Side chains at the interface of a minibinder

The target is a bacterial multi-ubiquitin domain-containing protein, or possibly one domain of it.

Target sequence: MAEQRPESKDGKFTYKVNGTQFDSKSEFLTAREILEMAAKASVIPGKPDEYYLQGDKRRYKDDDKIDLQEDNIFITIPNTPTPVASRNRV

The starting design is an 89-residue minibinder: GSILVLTKEELLELAEEQIKILEKNPEPNFGGRFLIVLDGKDPGAAYDVSFFPDQKTGKPKVSIYDKDDNLVAELSGDNIAEKVVKVLQ

The predicted pose of the binder on its target:
């Protein structure tokens, strides 16, 4: 039996990674799943396992489950110490 | 990852640079992260310091975790770099 939450009228949940929007049919995704989609869309320059997700008040990694109704805007943070990516020079 | 052993002055300089990058790039592609311990402290107790845009405001934000993955600070607003130094002291 599929268990859908009533407030999701079309079974679609949206989220953002580094400002780019994605859609999910599931309310719940793992951090790995979100990072995989970001990598496929070239939103991150590296592999999914090189990053974790920063949400509103917590971070997520690997198989951490994320409720997209609670937290759906993410910034990727490198697992290896890395400066913030610079787009401009002084 | 590699642990940066920094003086207070070096930490302040690093944090100021990361904050400037975030302020100049309101849509950064991704955040930055460092494993940091102040010179003279136990390297086994390094802090995990990440710099990123605040989800709601787009302004710079810093999250600091200890060696046990506990969130020990979330910093925003003014003088973030000095606040980072105070947390790691």
């Amino acid at each position: 039996m599929a268990e859908q939450r009533p407030e999701s009228k079309d079974g679609k949940f949206t989220y953002k990674v580094n400002g780019t929007q994605f859609d999910s049919k599931s309310e719940f995704l793992t951090a790995r799943e979100i990072l995989e989609m970001a990598a496929k869309a070239s939103v991150i320059p590296g592999k999914p396992d090189e990053y974790y997700l920063q949400g509103d008040k917590r971070r997520y990694k690997d198989d951490d489950k994320i409720d997209l109704q609670e937290d759906n805007i993410f910034i990727t943070i490198p697992n290896t110490p890395t400066p913030v990516a610079s787009r401009n020079r002084v | 990852g590699s642990i940066l052993v920094l003086t207070k002055e070096e930490l302040l300089e690093l944090a100021e640079e990361q904050i400037k990058i975030l302020e100049k790039n309101p849509e950064p592609n991704f955040g930055g992260r460092f494993l940091i311990v102040l010179d003279g402290k136990d390297p086994g107790a390094a802090y995990d310091v990440s710099f990123f845009p605040d989800q709601k405001t787009g302004k710079p934000k810093v999250s600091i975790y200890d060696k046990d993955d506990n969130l020990v600070a979330e910093l925003s607003g003014d003088n973030i770099a000095e606040k980072v130094v105070k947390v790691l002291q």

Every structure and binding outcome here comes from computation, and none has been tested by experiment.

The binder lies against the target's strands and a stretch near its C-terminus. On the strands, binder Phe52 and Pro53 cover target Gln54, Ile75 and Ile77, while binder Arg33 rests on target Tyr52 and Ile77. Along the C-terminal stretch, binder Leu35 and Phe34 meet target Pro81 and Pro83, and the first helix leans on target Val84. Binder Asp48 and Asp69 form salt bridges with target Arg59.

Each mutant is built on the best design so far and compared with it. Substitutions always refer to the binder.

1. Phe34→Trp with Tyr65→Leu is predicted to be harmful. Phe34, on the second strand, lies against target Pro83, and Tyr65, on the fourth, against target Arg59. The mutant cannot be placed reliably on the target. Tryptophan may be too bulky, or leucine may lack the flat face that suits an arginine. Neither is kept.

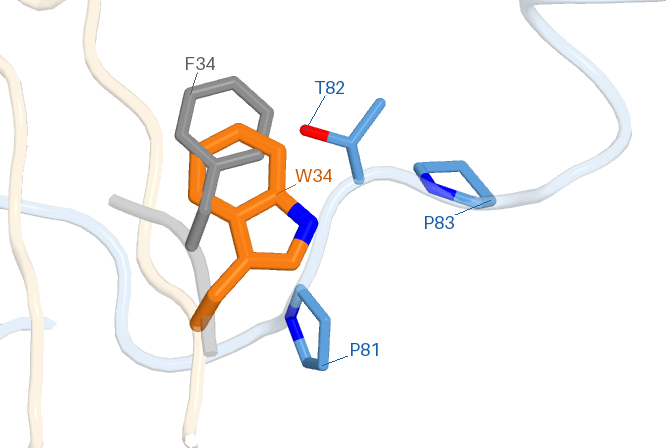
Phe34→Trp near target Pro81, Thr82 and Pro83, with the old side chain gray, the new one orange and target residues blue. In every panel, a dashed line is a polar contact in that particular model; the text goes by what most predictions agree on, which may be fewer bonds.

2. Ile21→Val with Lys61→Asn leaves computed binding about level. In the first helix, the smaller valine still reaches target Val84. On the fourth strand, asparagine loses the lysine's hydrogen bond to the backbone of target Asp56, while binder Pro28 picks up target Asn18. That bond seems dispensable, but the best design so far stays unchanged.

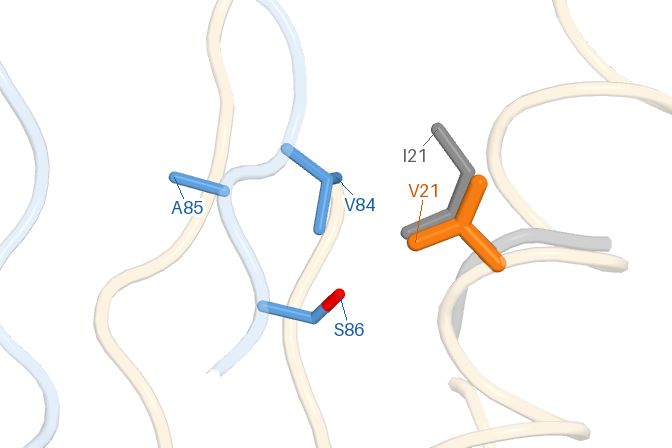
Ile21→Val beside target Val84, Ala85 and Ser86.

3. With Arg33→Asn and Leu35→Phe, computed binding goes down. Both sit on the second strand. Arg33 lies across target Tyr52 and Ile77 and hydrogen-bonds to the backbone of target Asn79, while Leu35 touches target Pro81. No dependable binding arrangement emerges for the mutant. Asparagine is probably too short to do the arginine's work, though phenylalanine could also crowd the proline. The pair is dropped.

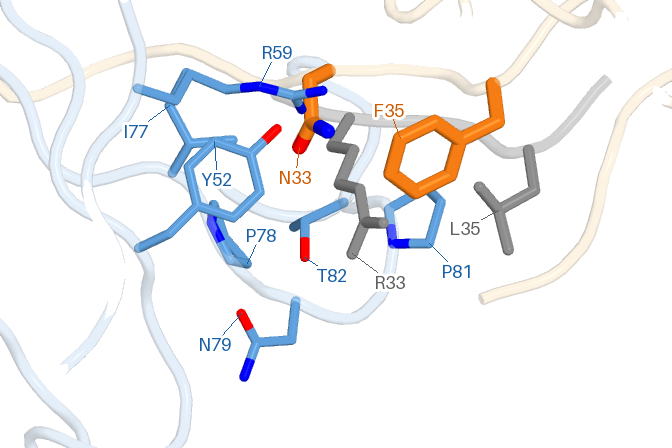
Arg33→Asn and Leu35→Phe with target Tyr52, Arg59, Ile77, Pro78, Asn79, Pro81 and Thr82.

4. Phe51→Leu with Phe52→Ile comes out behind in the prediction. On the third strand, Phe51 only grazes target Val84, whereas Phe52 covers target Gln54 and Ile77. The mutant's position on the target is uncertain. Losing the broad ring at 52 is a plausible cause, as is disturbing the fold at 51. Both phenylalanines stay.

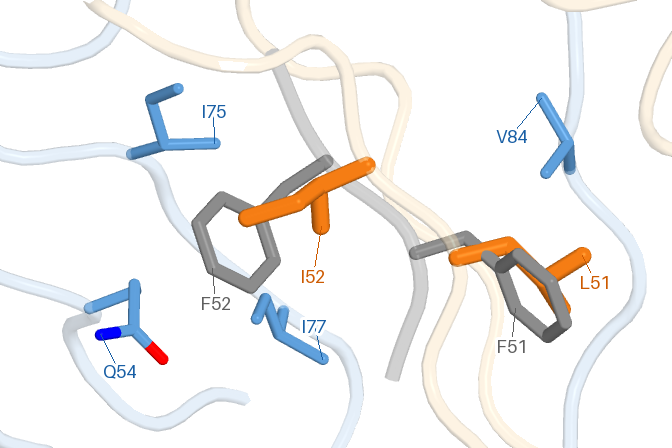
Phe51→Leu and Phe52→Ile near target Gln54, Ile75, Ile77 and Val84.

5. Phe30→Tyr with Asp48→Trp is predicted to be harmful. Loop residue Phe30 nestles against target Pro45, Thr76 and Ala85, and third-strand Asp48 pairs with target Arg59. The mutant finds no convincing fit. Tryptophan replaces a complementary charge with bulk, and tyrosine brings a hydroxyl into a largely nonpolar spot, so either could be responsible. Neither is retained.

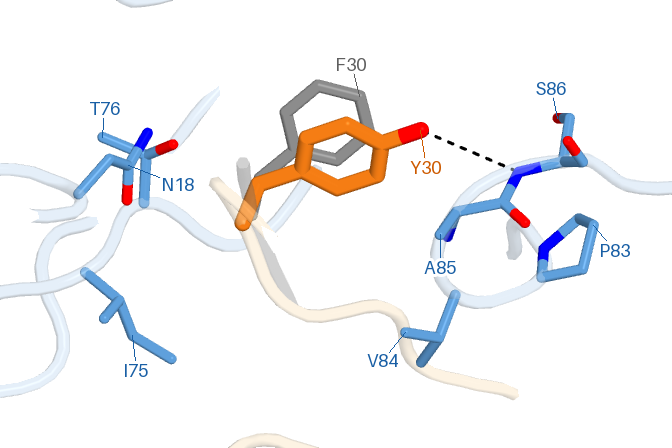
Phe30→Tyr among target Asn18, Ile75, Thr76, Pro83, Val84, Ala85 and Ser86.

6. Glu27→Gln with Phe52→Leu lowers computed binding. Glu27, in a loop, only brushes target Arg87, and the mutant has no trustworthy placement. As in mutant 4, an aliphatic side chain replaces the ring over target Gln54 and Ile77. This strengthens the suspicion that position 52 needs an aromatic residue, without isolating the effect. The pair is discarded.

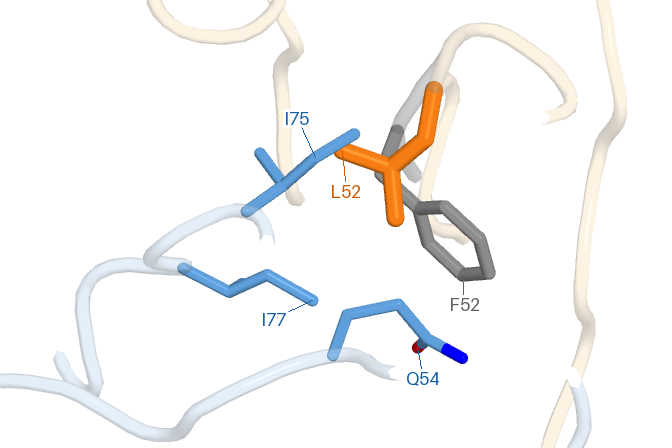
Phe52→Leu facing target Gln54, Ile75 and Ile77.

7. Glu27→Asp with Asp48→Phe comes out behind in the prediction. Position 27, at the fringe near target Arg87, keeps its charge, but phenylalanine at 48 cannot form the salt bridge with target Arg59. The modelled complex is too uncertain to read. Together with mutant 5, this suggests that Asp48 matters, and neither substitution is kept.

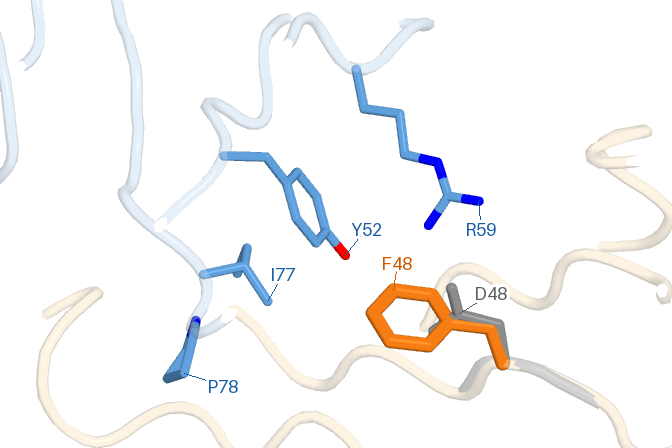
Asp48→Phe, laid onto the earlier design's pose, with target Tyr52, Arg59, Ile77 and Pro78.

8. Asp39→Glu is predicted to be helpful. This loop position makes no lasting contact with the target in either form. Elsewhere, binder Pro28 gains target Val84, and binder Phe30 gains target Pro78 and Thr82. Any benefit is presumably indirect, since these contacts do not show how a longer acid produces it. This becomes the best design so far.

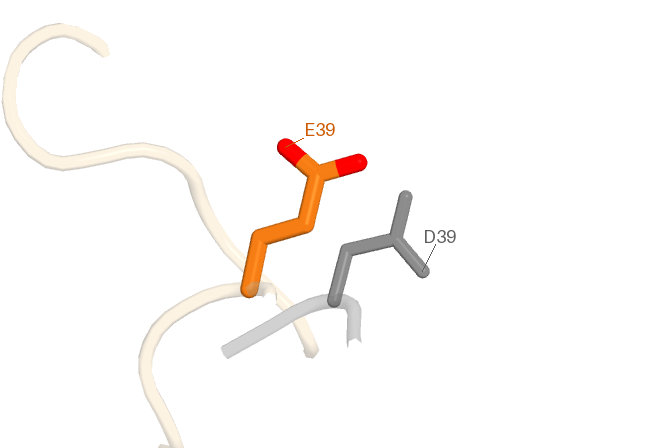
Asp39→Glu, with no target residue close enough to be drawn.

9. With Gly1→Ser and Gly31→Pro, computed binding goes up. At the N-terminus, serine settles against target Pro81, which glycine hardly reached. Proline has no amide hydrogen, and loop position 31 trades its backbone hydrogen bond with target Thr76 for light contact with target residues 76 to 78 and Thr82. The binder shifts: its Leu4 gains target Val84 and its Pro28 gains target Asn18 and Ile75, while its Gln18 and Ile21 release target Pro83 and Val84. Proline may stiffen the loop in a useful shape, though serine could contribute too. Both are carried forward.

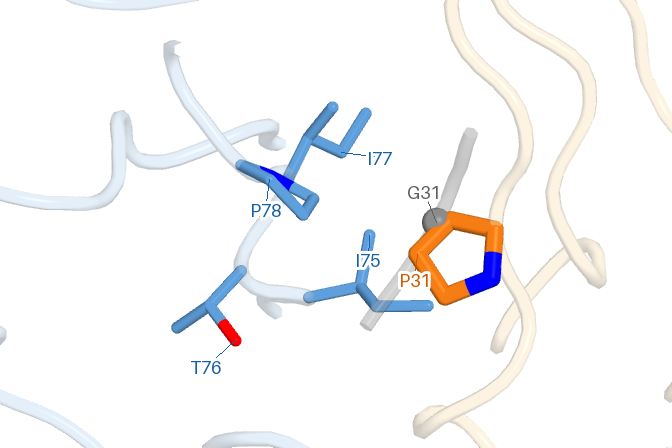
Gly31→Pro alongside target Ile75, Thr76, Ile77 and Pro78.

10. Phe52→Tyr with Tyr65→Phe comes out ahead in the prediction. The new tyrosine covers target Gln54, Ile75 and Ile77, as phenylalanine did. Phe65 still lies against target Arg59, without the former hydrogen bond to its backbone. Binder Ser50 loses a hydrogen bond to target Tyr52, and binder Asp54 and Lys56 move off target Asp56. Easing the repulsion between the aspartates may help, but the cause is unclear. Both substitutions, each preserving a ring, are kept.

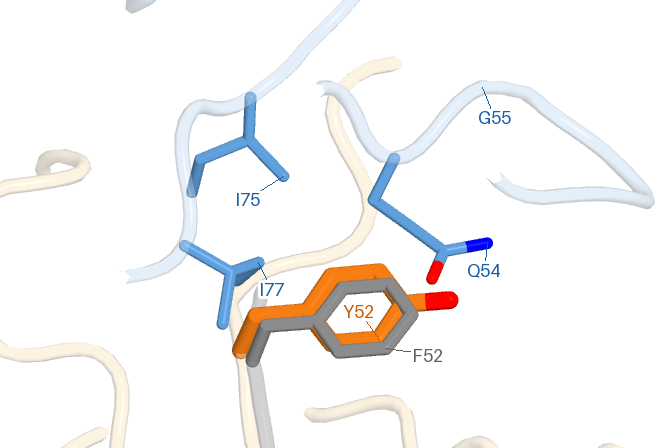
Phe52→Tyr over target Gln54, Gly55, Ile75 and Ile77.

11. Phe34→Val with Ser63→Thr is predicted to be very harmful. Phe34 rests on target Thr82, which valine scarcely reaches. On the fourth strand, Thr63 gains a hydrogen bond to target Gln54, as does binder Tyr52. However, binder Leu4 leaves target Val84, binder Pro28 leaves target Ile75, and binder Arg33 loses a backbone hydrogen bond to target Thr82. The added polar contacts apparently cannot repay this loosening, and the pair is dropped.

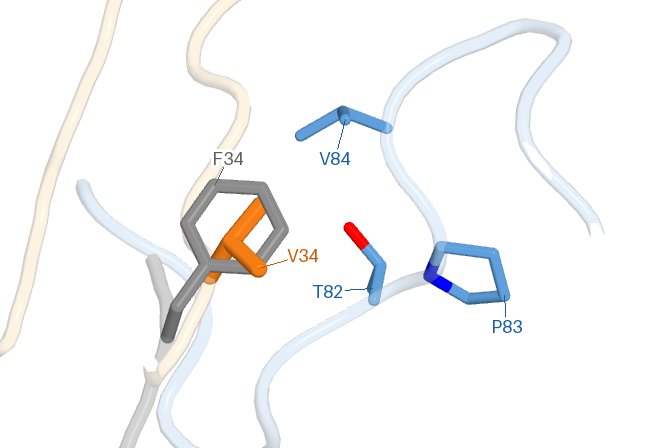
Phe34→Val next to target Thr82, Pro83 and Val84.

12. Leu35→Ile with Leu71→Tyr raises computed binding. Isoleucine keeps the contact with target Pro81, and its branched shape suits a strand. In a loop, Tyr71 lies against target Lys57, which leucine only skimmed, and a ring is a good partner for lysine's long carbon chain. Either gain may offset the costs: binder Ser1 leaves target Pro81, binder Lys56 and Lys61 lose their bonds to target Asp56, and binder Glu74 now sits near that like charge. Both substitutions go forward.

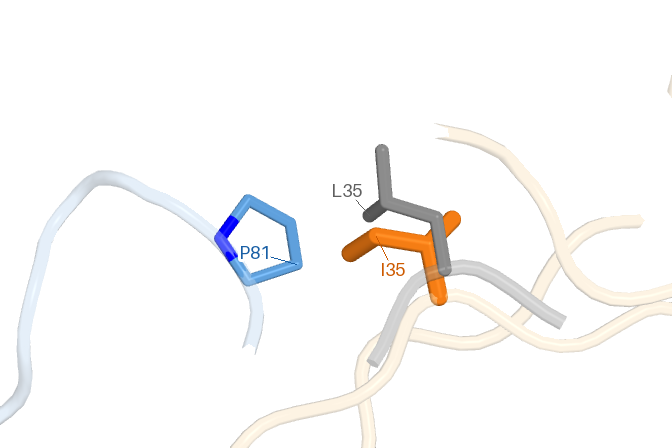
Leu35→Ile beside target Pro81.

13. Val49→Ile with Ser76→Thr is predicted to be helpful. Neither position, on the third strand and in a loop respectively, touches the target consistently before or after. Each substitution adds a methyl group that might firm up the binder's fold, but the contacts offer no explanation. This is now the best design so far.

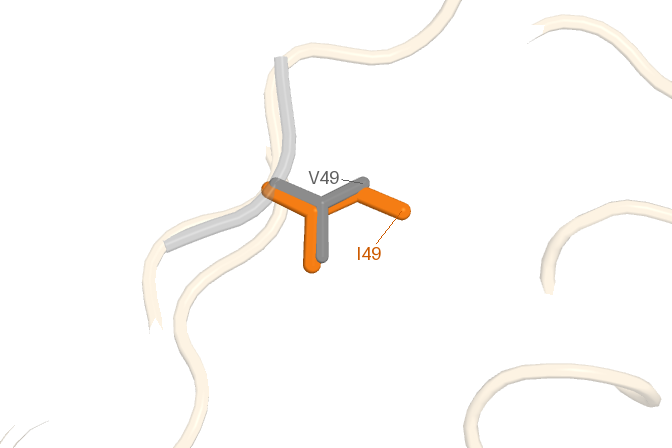
Val49→Ile, with no target residue near enough to appear.

14. With Glu74→Thr, computed binding goes down. On the fifth strand, the glutamate lies against target Lys57 and close to the like-charged target Asp56. Threonine removes that repulsion but loses the lysine. Binder Tyr52 also slips off target Gln54 and Ile77, and binder Pro28 off target Ile75, despite new loop contacts with target Asn18, Val43 and Pro45. The long acid seems worth its awkward neighbor, and it stays.

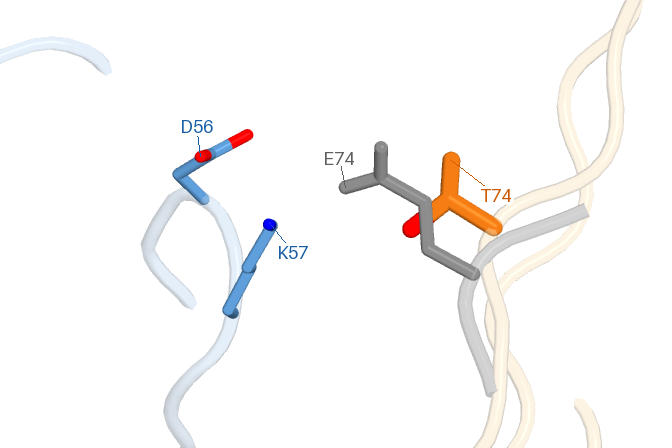
Glu74→Thr near target Asp56 and Lys57.

15. Glu17→Gln with Pro53→Asp comes out behind in the prediction. Helix position 17 has no persistent target contact in either form. Pro53, on the third strand, sits on target Ile75, whereas aspartate hardly meets it, and binder Gln55 loses that isoleucine too. A charge probably suits this nonpolar patch poorly. Gains elsewhere, including a salt bridge from binder Glu13 to target Arg87, do not compensate, so neither substitution is kept.

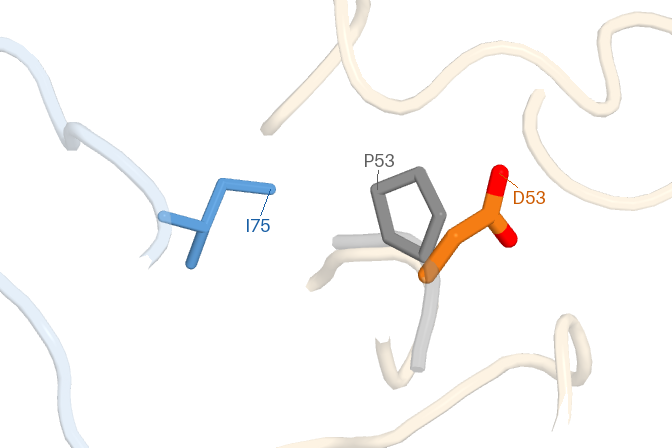
Pro53→Asp facing target Ile75.

16. Leu4→Ile with Pro28→Thr is predicted to be harmful. On the first strand, isoleucine maintains the contact with target Val84. In the loop, threonine gives up the proline's hold on target Asn18 and Ile75. That makes position 28 the likelier cause, through lost packing or greater flexibility. The pair is set aside.

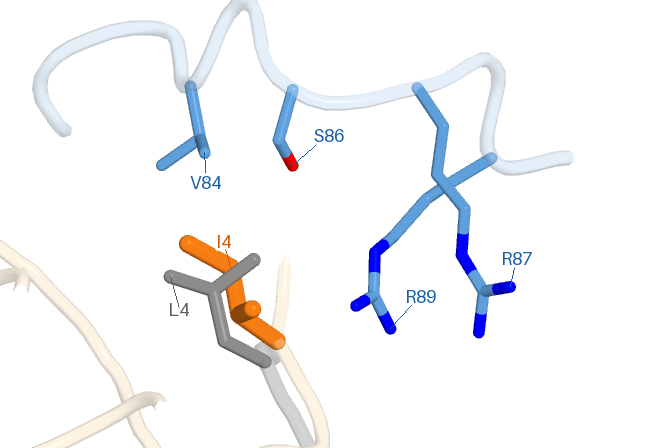
Leu4→Ile near target Val84, Ser86, Arg87 and Arg89.

17. With Arg33→Met and Glu74→Arg, computed binding goes down sharply. Methionine keeps target Ile77 and the backbone bonds to target Thr82, and touches target residues 79 to 81. It loses target Tyr52 and the hydrogen bonds to the backbone of target Pro78 and Asn79. Arg74 forms a salt bridge and a hydrogen bond with target Asp56 but abandons target Lys57. Although both substitutions relieve like-charge encounters, with target Arg59 and Asp56 respectively, the lost contacts appear to matter more. Neither is adopted.

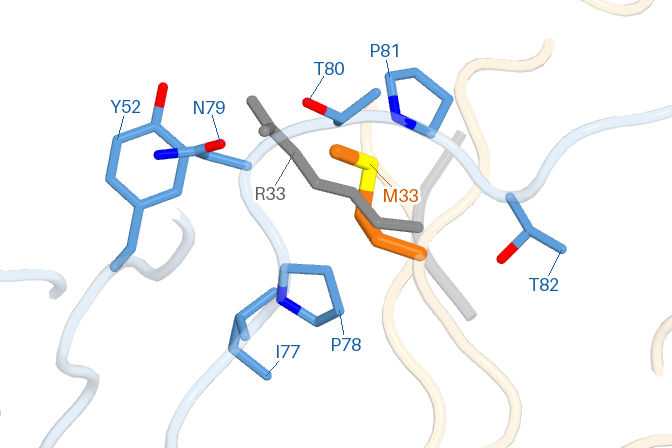
Arg33→Met among target Tyr52, Ile77, Pro78, Asn79, Thr80, Pro81 and Thr82.

The best design overall is mutant 13, which comes out far ahead of the start in the prediction and has a confidently modelled interface. It carries Gly1→Ser, Gly31→Pro, Leu35→Ile, Asp39→Glu, Val49→Ile, Phe52→Tyr, Tyr65→Phe, Leu71→Tyr and Ser76→Thr.

Final sequence: SSILVLTKEELLELAEEQIKILEKNPEPNFPGRFIIVLEGKDPGAAYDISFYPDQKTGKPKVSIFDKDDNYVAELTGDNIAEKVVKVLQ

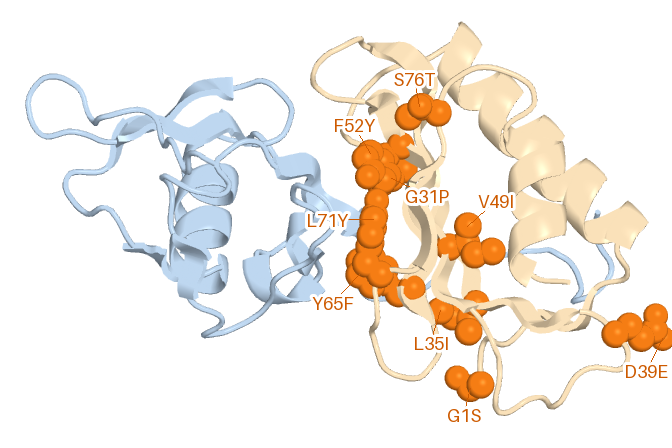
The whole final complex, with the target pale blue, the binder pale orange and side chains that differ from the start as orange spheres.

What does this target want? Most substitutions come in pairs, so the preferences at single positions are largely inferred. Over target Gln54, Ile75 and Ile77, the predictions favor a ring at binder position 52, supported by prolines at 28, 31 and 53. Along target residues 78 to 84, they favor arginine at binder position 33 to bond with the backbone, phenylalanine at 34, and aliphatic side chains at 4 and 35.

Around target Arg59 and Lys57, the predictions favor acids together with rings: binder Asp48, Asp69 and Phe65 for the arginine, and binder Glu74 and Tyr71 for the lysine. They disfavor removing the rings at binder positions 34, 52 and 65, adding aromatic bulk at 48, and putting polar residues at 28 or 53. They also caution against giving up good packing simply to gain a hydrogen bond or relieve a like-charge pair.